# Designing a helical minibinder against an Anaerolinea DUF952 protein

A leucine in a loop rich in proline and glycine was the landmark of this site on the DUF952 domain-containing protein from Anaerolinea. Beside it lay a strand bearing a histidine and a glutamate, and farther along, a short polar helix. The binder was an 84-residue helical miniprotein. All structures and binding effects described here came from computation, and none was measured.

Target sequence: MILFHILTASDWERARVEGTYRPESLNHEGFIHFSMRDQLLRVANTLFQGKRDLVVIEVESALLQAPLHLEPPLEGGRELFPHLYGALNLDAVRAVGRLSPEGDGAFVRFPDLHPISTHG

Starting binder sequence: MPMTAEELREELEFARRLLVIAIRHFLYAADYNRREGVREGEAREALEEGAENVRRAFRRFLEAVRRSPREAAEEVRRYLRSNQ

Predicted starting complex, target first:
Amino acid sequence: MILFHILTASDWERARVEGTYRPESLNHEGFIHFSMRDQLLRVANTLFQGKRDLVVIEVESALLQAPLHLEPPLEGGRELFPHLYGALNLDAVRAVGRLSPEGDGAFVRFPDLHPISTHG
Amino acid sequence: MPMTAEELREELEFARRLLVIAIRHFLYAADYNRREGVREGEAREALEEGAENVRRAFRRFLEAVRRSPREAAEEVRRYLRSNQ
Repeated sequence: MILFHILTASDWERARVEGTYRPESLNHEGFIHFSMRDQLLRVANTLFQGKRDLVVIEVESALLQAPLHLEPPLEGGRELFPHLYGALNLDAVRAVGRLSPEGDGAFVRFPDLHPISTHG
Repeated sequence: MPMTAEELREELEFARRLLVIAIRHFLYAADYNRREGVREGEAREALEEGAENVRRAFRRFLEAVRRSPREAAEEVRRYLRSNQ
């Protein structure tokens, strides 16, 4: 399945240089937060409102090396979100694009994603 | 308003699921902090946060059990069989 993750442009550049992505959520929660396509903008507006240096990465779940679980948040609610229990291997990333808010800080448009060249 | 038997069973199952998830979060975070050599103060804070989450989920589970002891016993038996 196709998954999405919001991160800062600087964190993405660091991950590309290091060859892996290990966000702080691994320390505190044990997993990396992902979104389905129809969850992405809601997450952006809930957690990233007004932030301007963001990118979104598109990930193919079949290429993930760490365990993936669809789980509800501990705060409650029954909506399931993809949780990756380990570092993100970057060869699972298929595309990346900028995520920018509107002038009022809201995220309204799904970002334009640009494929990352894979084998051939 | 009293919950129906079905609503009680659904709450029990959900509370059990949240408890399992909270424990998973705690264990994966603890293992990650240990393996990566995270500073003792930061690691302790993460463990305290995880433990609080486990306690909260456990309290919710116990409350669901108290409301539906018969359904709770059957759910535990069903869970144990399905995870052999």

In the starting model, the binder's first helix ran from the target's Arg78, past Pro72, Leu74, Glu71 and Tyr85, to Asn27. The second helix added contacts with the target's His28 and Leu74. Each variant was built on the working design, meaning the best one so far, and compared with it. Substitutions always refer to the binder.

## F14Y+R17M

Against the starting design, F14Y+R17M likely won on binding. On the first helix, Phe14 had rested against the target's Pro72 and Arg78. Tyr14 kept the Arg78 contact and hydrogen-bonded to the backbone of Gly77, presumably through its added hydroxyl. Binder Arg17 had hydrogen-bonded to the target's Leu70 backbone, whereas Met17 lay against Pro72, a suitable nonpolar partner. Neither substitution could be credited alone, and both entered the working design.

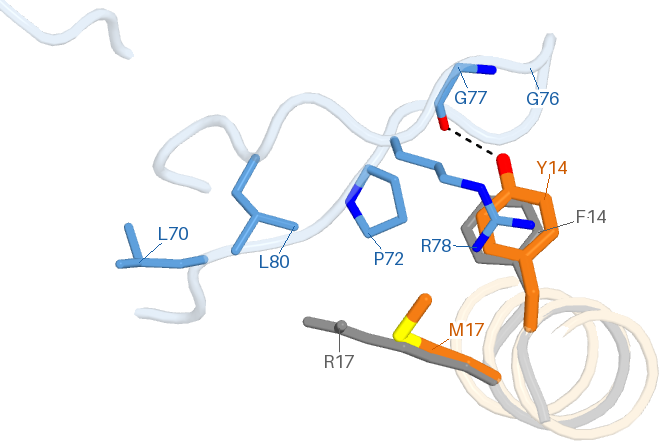
F14Y+R17M with the old side chains in gray, the new ones in orange and target residues, including Pro72, Gly77 and Arg78, in blue. Here and below, any dashes link polar atoms that lie close in one sampled model; only those that persist from model to model count as bonds in the text.

## H25Q

Once H25Q was in the sequence, predicted affinity was higher. Binder His25, on the first helix, had packed against the target's Phe31, Leu74 and Tyr85 and hydrogen-bonded to Tyr85. Gln25 kept the packing without that bond, so the contacts did not explain the gain. A flexible amide may have fitted this space more easily than a rigid ring. Gln25 was carried forward.

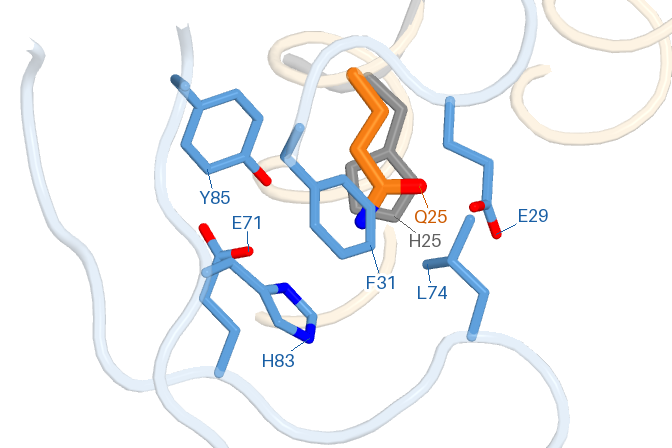
H25Q with target residues including Phe31, Leu74 and Tyr85.

## A57F

Introducing A57F decreased the binder's predicted affinity. Ala57, on the second helix, had no lasting target contact, while Phe57 reached the target's Leu74. At the target's Asn27, a hydrogen bond from binder Glu42 gave way to one from Asn33. The ring's bulk may have disturbed how the binder's helices sat together, outweighing the added packing. Ala57 stayed.

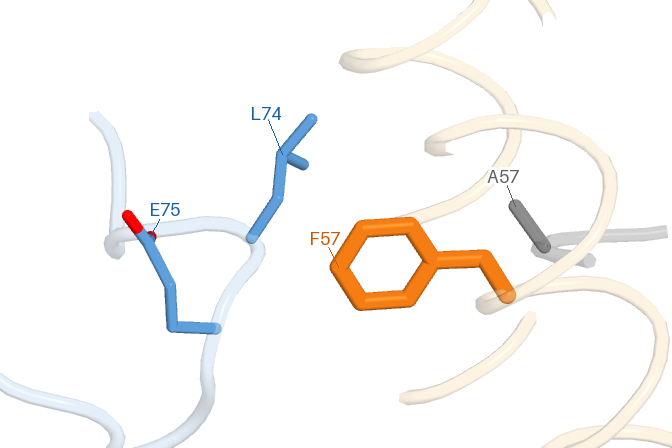
A57F beside target Leu74 and Glu75.

## Y32F+E42D

Binding-wise, the Y32F+E42D variant was predicted to be about unchanged. Like Tyr32, Phe32 lay against the target's Leu26 and Asn27, and it also touched Arg22, suggesting that the ring mattered more than the hydroxyl. On the second helix, the shorter Asp42 shed both an unfavorable approach to the target's Glu24 and a hydrogen bond to Asn27, which binder Asn33 bonded instead. These effects may have cancelled, and neither substitution was kept.

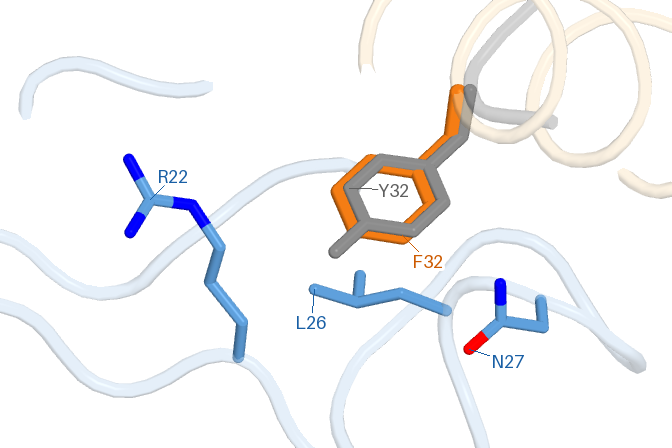
Y32F with target Arg22, Leu26 and Asn27.

## A29G

The computed verdict on A29G was detrimental. Ala29, on the first helix, had only grazed the target from Leu26 to Gly30, and Gly29 lost the faint contacts with His28 and Glu29. Glycine also favors helices much less than alanine does, so the cost may have come from loosening the main binding helix. Ala29 was retained.

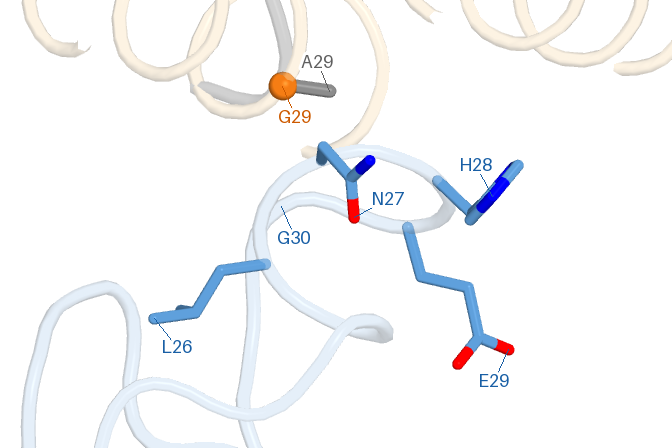
A29G facing target Leu26 through Gly30.

## I21S

For the I21S variant, predicted affinity rose relative to the working design. Ile21, midway along the first helix, had packed against the target's Glu71, Pro72 and Leu74. Ser21 touched only Glu71 but hydrogen-bonded to it, giving the carboxylate a polar partner in place of a hydrocarbon.

The smaller side chain may also have let its neighbors settle. Binder Met17 gained contact with target Leu80, Leu18 with Pro72, and Arg24 hydrogen-bonded to His69, although binder Glu36 lost a salt bridge to Arg22. Ser21 joined the working design.

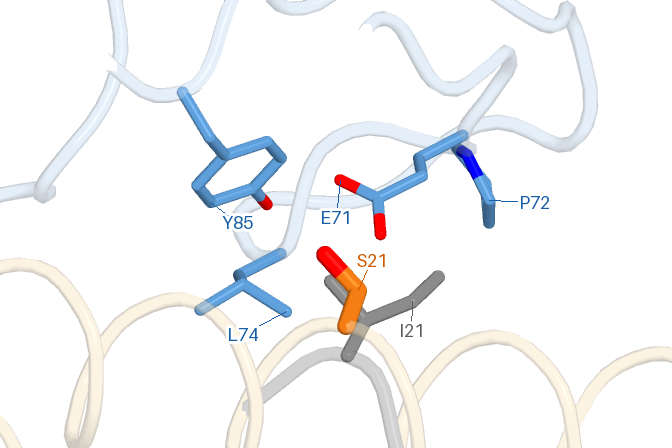
I21S with target Glu71, Pro72, Leu74 and Tyr85.

## A57F+A73V

Against the working design, A57F+A73V likely lost on binding, and by a wide margin. Neither second-helix position held a steady target contact before or after. Other contacts shifted, with binder Tyr32 leaving the target's Arg22 and Glu36 pairing with it, but these hardly explained so large a drop. Added bulk within the binder was a possible cause. The pair was dropped.

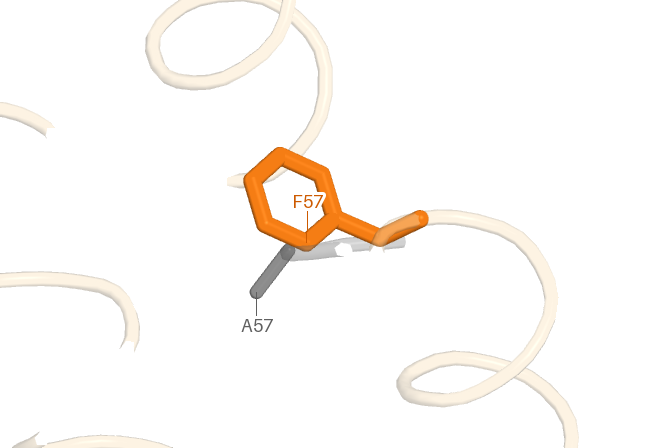
A57F, with the old binder overlaid on the new pose and no target residue near enough to draw.

## S21I+Q25R

With S21I+Q25R in the sequence, affinity was expected to be lower. Ile21 regained the target's Pro72 and Leu74 but lost the hydrogen bond to Glu71, and the Met17 contact with target Leu80 and the Arg24 bond to His69 went too. Arg25 kept glutamine's packing and added a salt bridge to the target's Glu29. Undoing the earlier serine gain could account for the loss, leaving arginine's own effect uncertain. Ser21 and Gln25 remained.

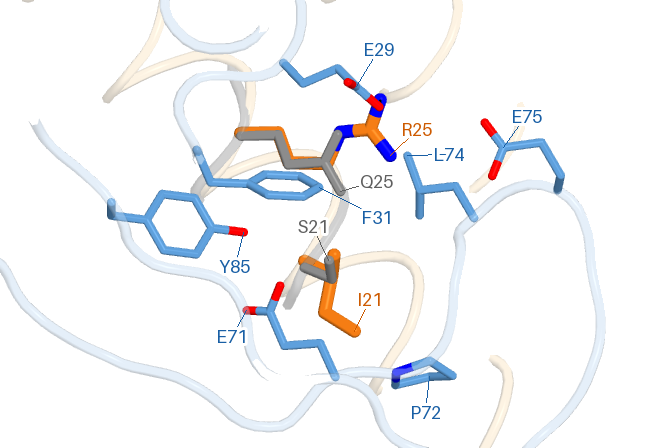
S21I+Q25R with target residues including Glu29, Glu71, Leu74 and Tyr85.

## A57F+R81E

Introducing A57F+R81E sharply decreased predicted affinity. Neither second-helix position engaged the target in either form, and Glu81 reversed a charge near the binder's C-terminus. Elsewhere, binder Gln25 lost contact with target Glu29, and Tyr32 with Arg22. The effect appeared indirect, and this pair could not show how it divided between the substitutions. Both were discarded.

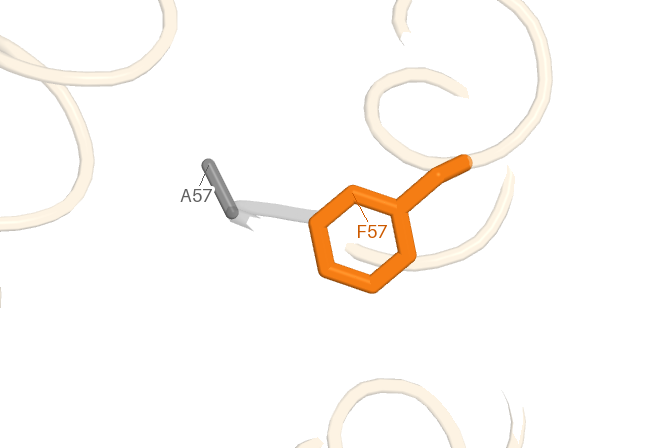
A57F, with the previous binder superposed on the new pose and no target residue within drawing range.

## N33L+E45D

In modelled binding, the N33L+E45D variant was impaired. Asn33, late in the first helix, had hydrogen-bonded to the backbone of the target's Asn27. Leu33 still touched that residue but had no polar group to make the bond. Position 45, on the second helix, stayed clear of the target. The lost bond was a plausible cause, though aspartate's weaker helix preference may have contributed. Neither was adopted.

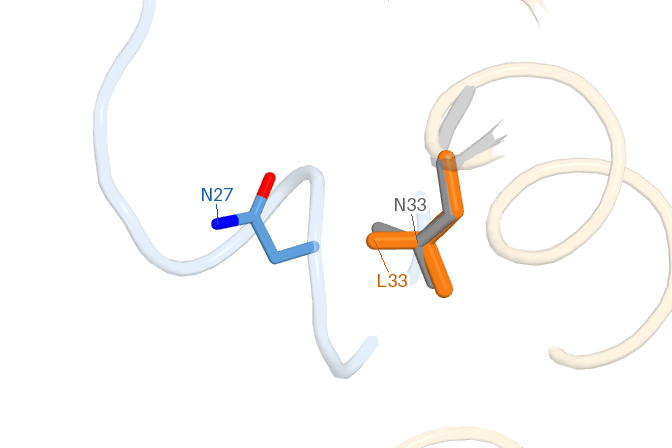
N33L next to target Asn27.

## S21M+N33L

The prediction for S21M+N33L was strongly detrimental. The variant could not be placed reliably on the target, so its contacts were unknown. The substitutions removed the side chains that had hydrogen-bonded to the target's Glu71 and the Asn27 backbone. Methionine may also have crowded a spot where serine had outperformed isoleucine, but its share was not isolated. The working design stood.

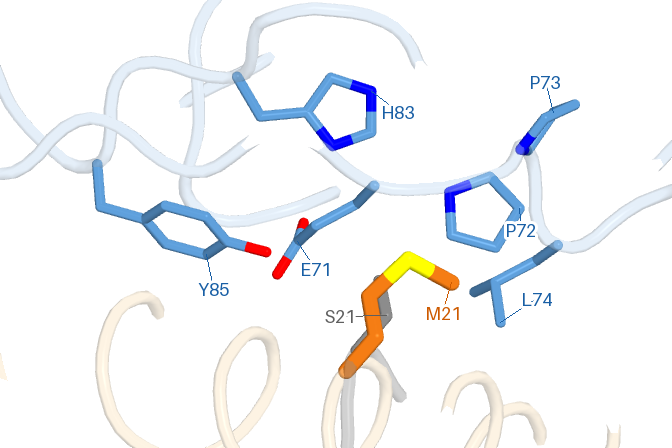
S21M with target residues including Glu71, Pro72 and Leu74.

## A57F

For A57F alone, now with Ser21 present, predicted affinity fell steeply. Phe57 made no stable target contact. Binder Glu42 and Arg60 even drew away from like charges on the target's Glu24 and Arg78, so the contacts did not explain the loss. Phe57 by itself was thus enough for a drop like those of the pairs containing it, perhaps by disturbing the binder's helix packing. It was not kept.

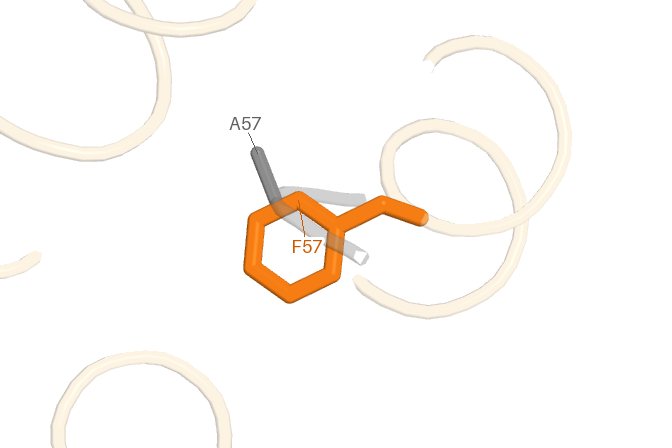
A57F, with the earlier binder laid over the new pose and no target residue close enough to show.

## L80F

Against the working design, L80F likely tied on binding. Binder Leu80, near the end of the second helix, had no persistent target contact, and neither did Phe80. This position apparently had room for an aromatic ring but gained nothing from it. Leucine stayed.

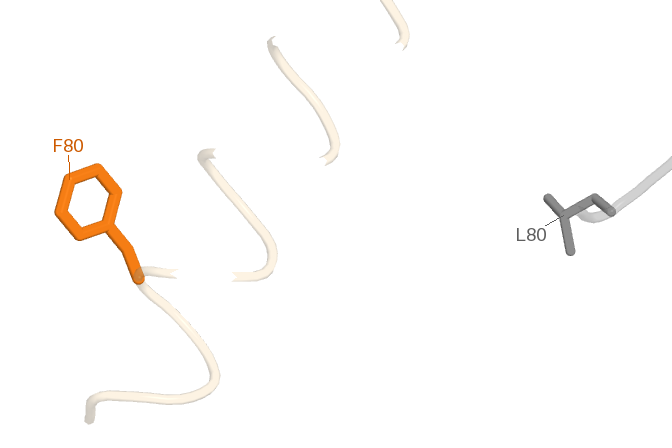
L80F, with the old binder aligned to the new pose and no target residue near enough to appear.

## R24A+Y28K

Once R24A+Y28K was introduced, predicted affinity was far lower, and no dependable binding pose emerged. Binder Arg24 had formed a salt bridge with the target's Glu71, hydrogen-bonded to His69 and packed against Tyr85. One helical turn away, Tyr28 had covered the target's Gly30, Pro67 and Tyr85. Alanine lacks arginine's reach and charge, and lysine lacks a flat ring, so the pair probably removed a central anchor. Their separate costs were unknown, and both were rejected.

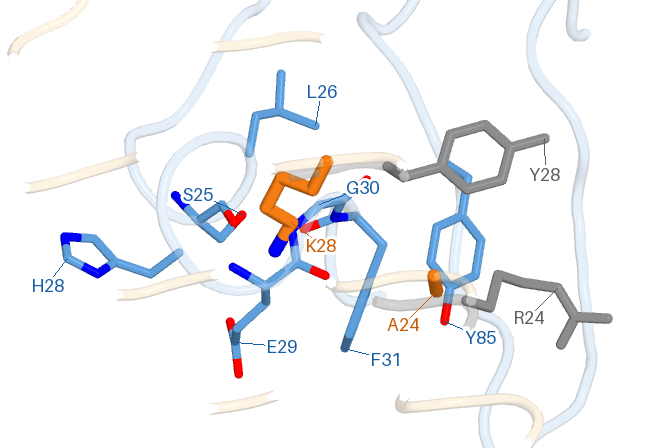
R24A+Y28K laid onto the earlier design's pose, with target residues including Gly30, Phe31 and Tyr85.

## R77L

Introducing R77L left predicted affinity essentially unchanged. Binder position 77, late in the second helix, stayed away from the target as either arginine or leucine. That probably explained why removing its charge mattered so little. Arg77 was retained.

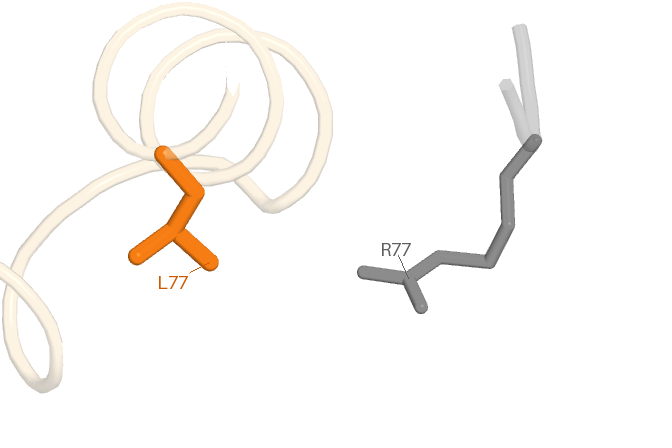
R77L, with the old binder overlaid on the new pose and no target residue in drawing range.

## L18F+A46V

Binding-wise, the L18F+A46V variant was predicted to be impaired. Phe18 touched the target's Pro72 and Leu74 as Leu18 had, and Val46, on the second helix, touched His28 as Ala46 had. Neither larger side chain found a new partner, while binder Gln25, Tyr28 and Tyr32 lost contact with target Glu29, Pro67 and Arg22, respectively. Extra bulk at one or both sites may have nudged the first helix out of place. Neither was carried forward.

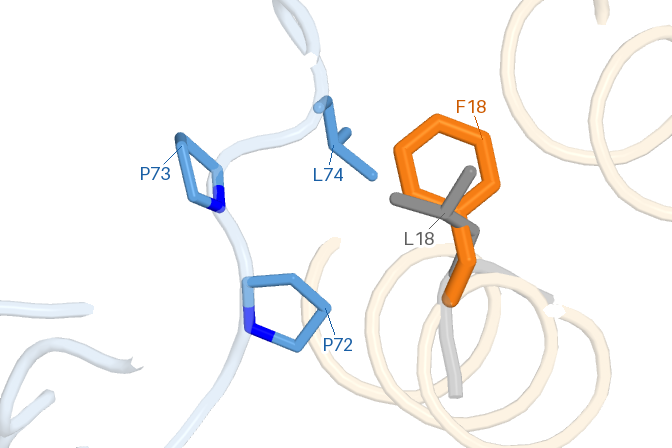
L18F against target Pro72, Pro73 and Leu74.

## E49M

The computed verdict on E49M was inconsequential. In the working design, Glu49 on the second helix only brushed the target's His28, and Met49 made no regular contact. So marginal an interaction apparently contributed little. Glu49 stayed.

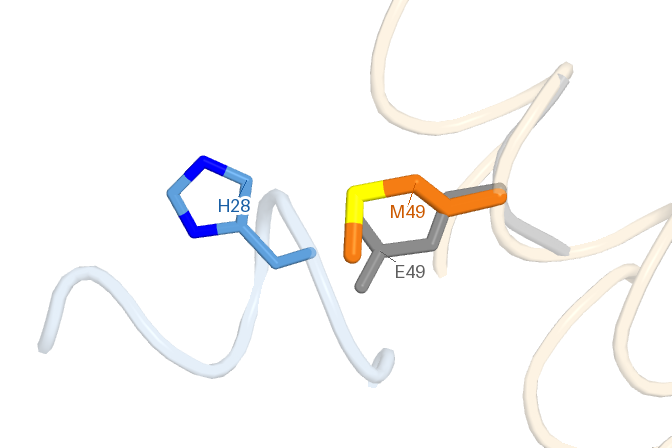
E49M near target His28.

## R24Q+E49K

For the R24Q+E49K variant, modelled affinity fell. Gln24 hydrogen-bonded to the target's His69 and Glu71 and still touched Tyr85, but a neutral amide could not reproduce arginine's salt bridge. Lys49 lost the faint contact with target His28. Since position 49 had tolerated methionine, the missing salt bridge was the likelier cause, although the charge reversal was not tested alone. The pair was set aside.

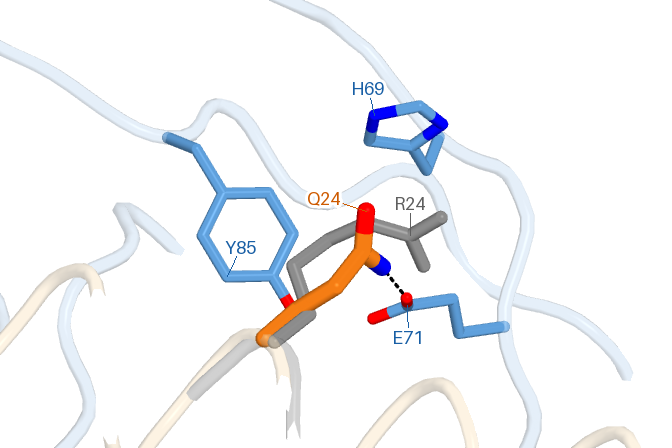
R24Q with target His69, Glu71 and Tyr85.

## Y32P

Against the working design, Y32P likely lost heavily on binding. Tyr32 had packed against the target's Arg22, Leu26 and Asn27, and Pro32 held none of these. Binder Asn33 lost its bond to the Asn27 backbone, and Gln25 and Tyr28 lost some packing, though Val38 now touched Asn27. Proline lacks the backbone hydrogen that helices rely on, so it probably distorted the first helix as well as removing the ring. Tyr32 remained.

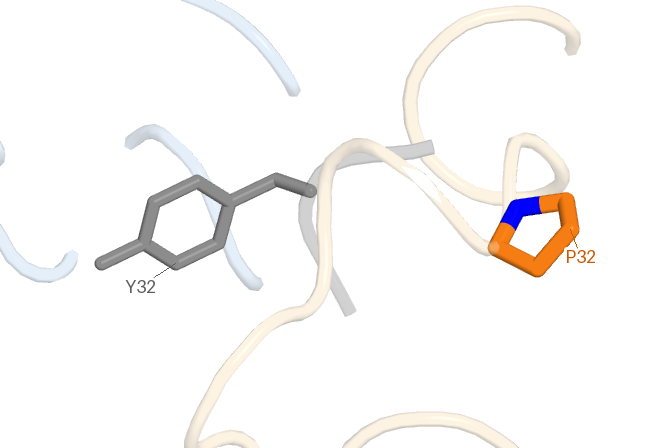
Y32P, with the old binder superposed on the new pose and no target residue close enough to draw.

## The final design

The best design overall carried F14Y+R17M+I21S+H25Q, all on the first helix. It was predicted to bind far better than the starting design, and its interface was modelled with confidence.

Final binder sequence: MPMTAEELREELEYARMLLVSAIRQFLYAADYNRREGVREGEAREALEEGAENVRRAFRRFLEAVRRSPREAAEEVRRYLRSNQ

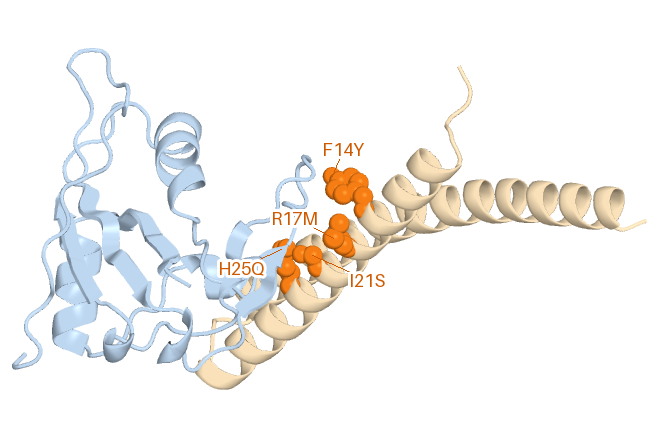
The whole final complex, with the target in pale blue, the binder in pale orange and the side chains that differ from the start as orange spheres.

## What this target wants from a binder

The predictions favored an intact first helix with polar groups matched to the target's Glu71: a small hydroxyl at binder position 21 and a long, positive arginine at 24. Beside them, glutamine at 25 suited the target's Phe31, Leu74 and Tyr85 better than histidine did, and Tyr28 covered Gly30, Pro67 and Tyr85. The evidence for Arg24 and Tyr28 came from paired substitutions.

At the target's Pro72 loop, the models favored Tyr14 and Met17 together, with Leu18 and Ala22 supplying nonpolar packing and Glu11 pairing with target Arg78. At the other end, they favored alanine over glycine at binder position 29, an aromatic ring at 32, and probably a hydrogen-bonding side chain at 33 for the target's Asn27 backbone.

The predictions argued against phenylalanine at binder position 57, proline at 32, large hydrophobic residues at 21, and enlarging 18 and 46 together. The substitutions tried singly at 49, 77 and 80 made little difference. Added contacts alone were a poor guide, since predicted binding improved with a smaller side chain at 21 and with the loss of a hydrogen bond at 25.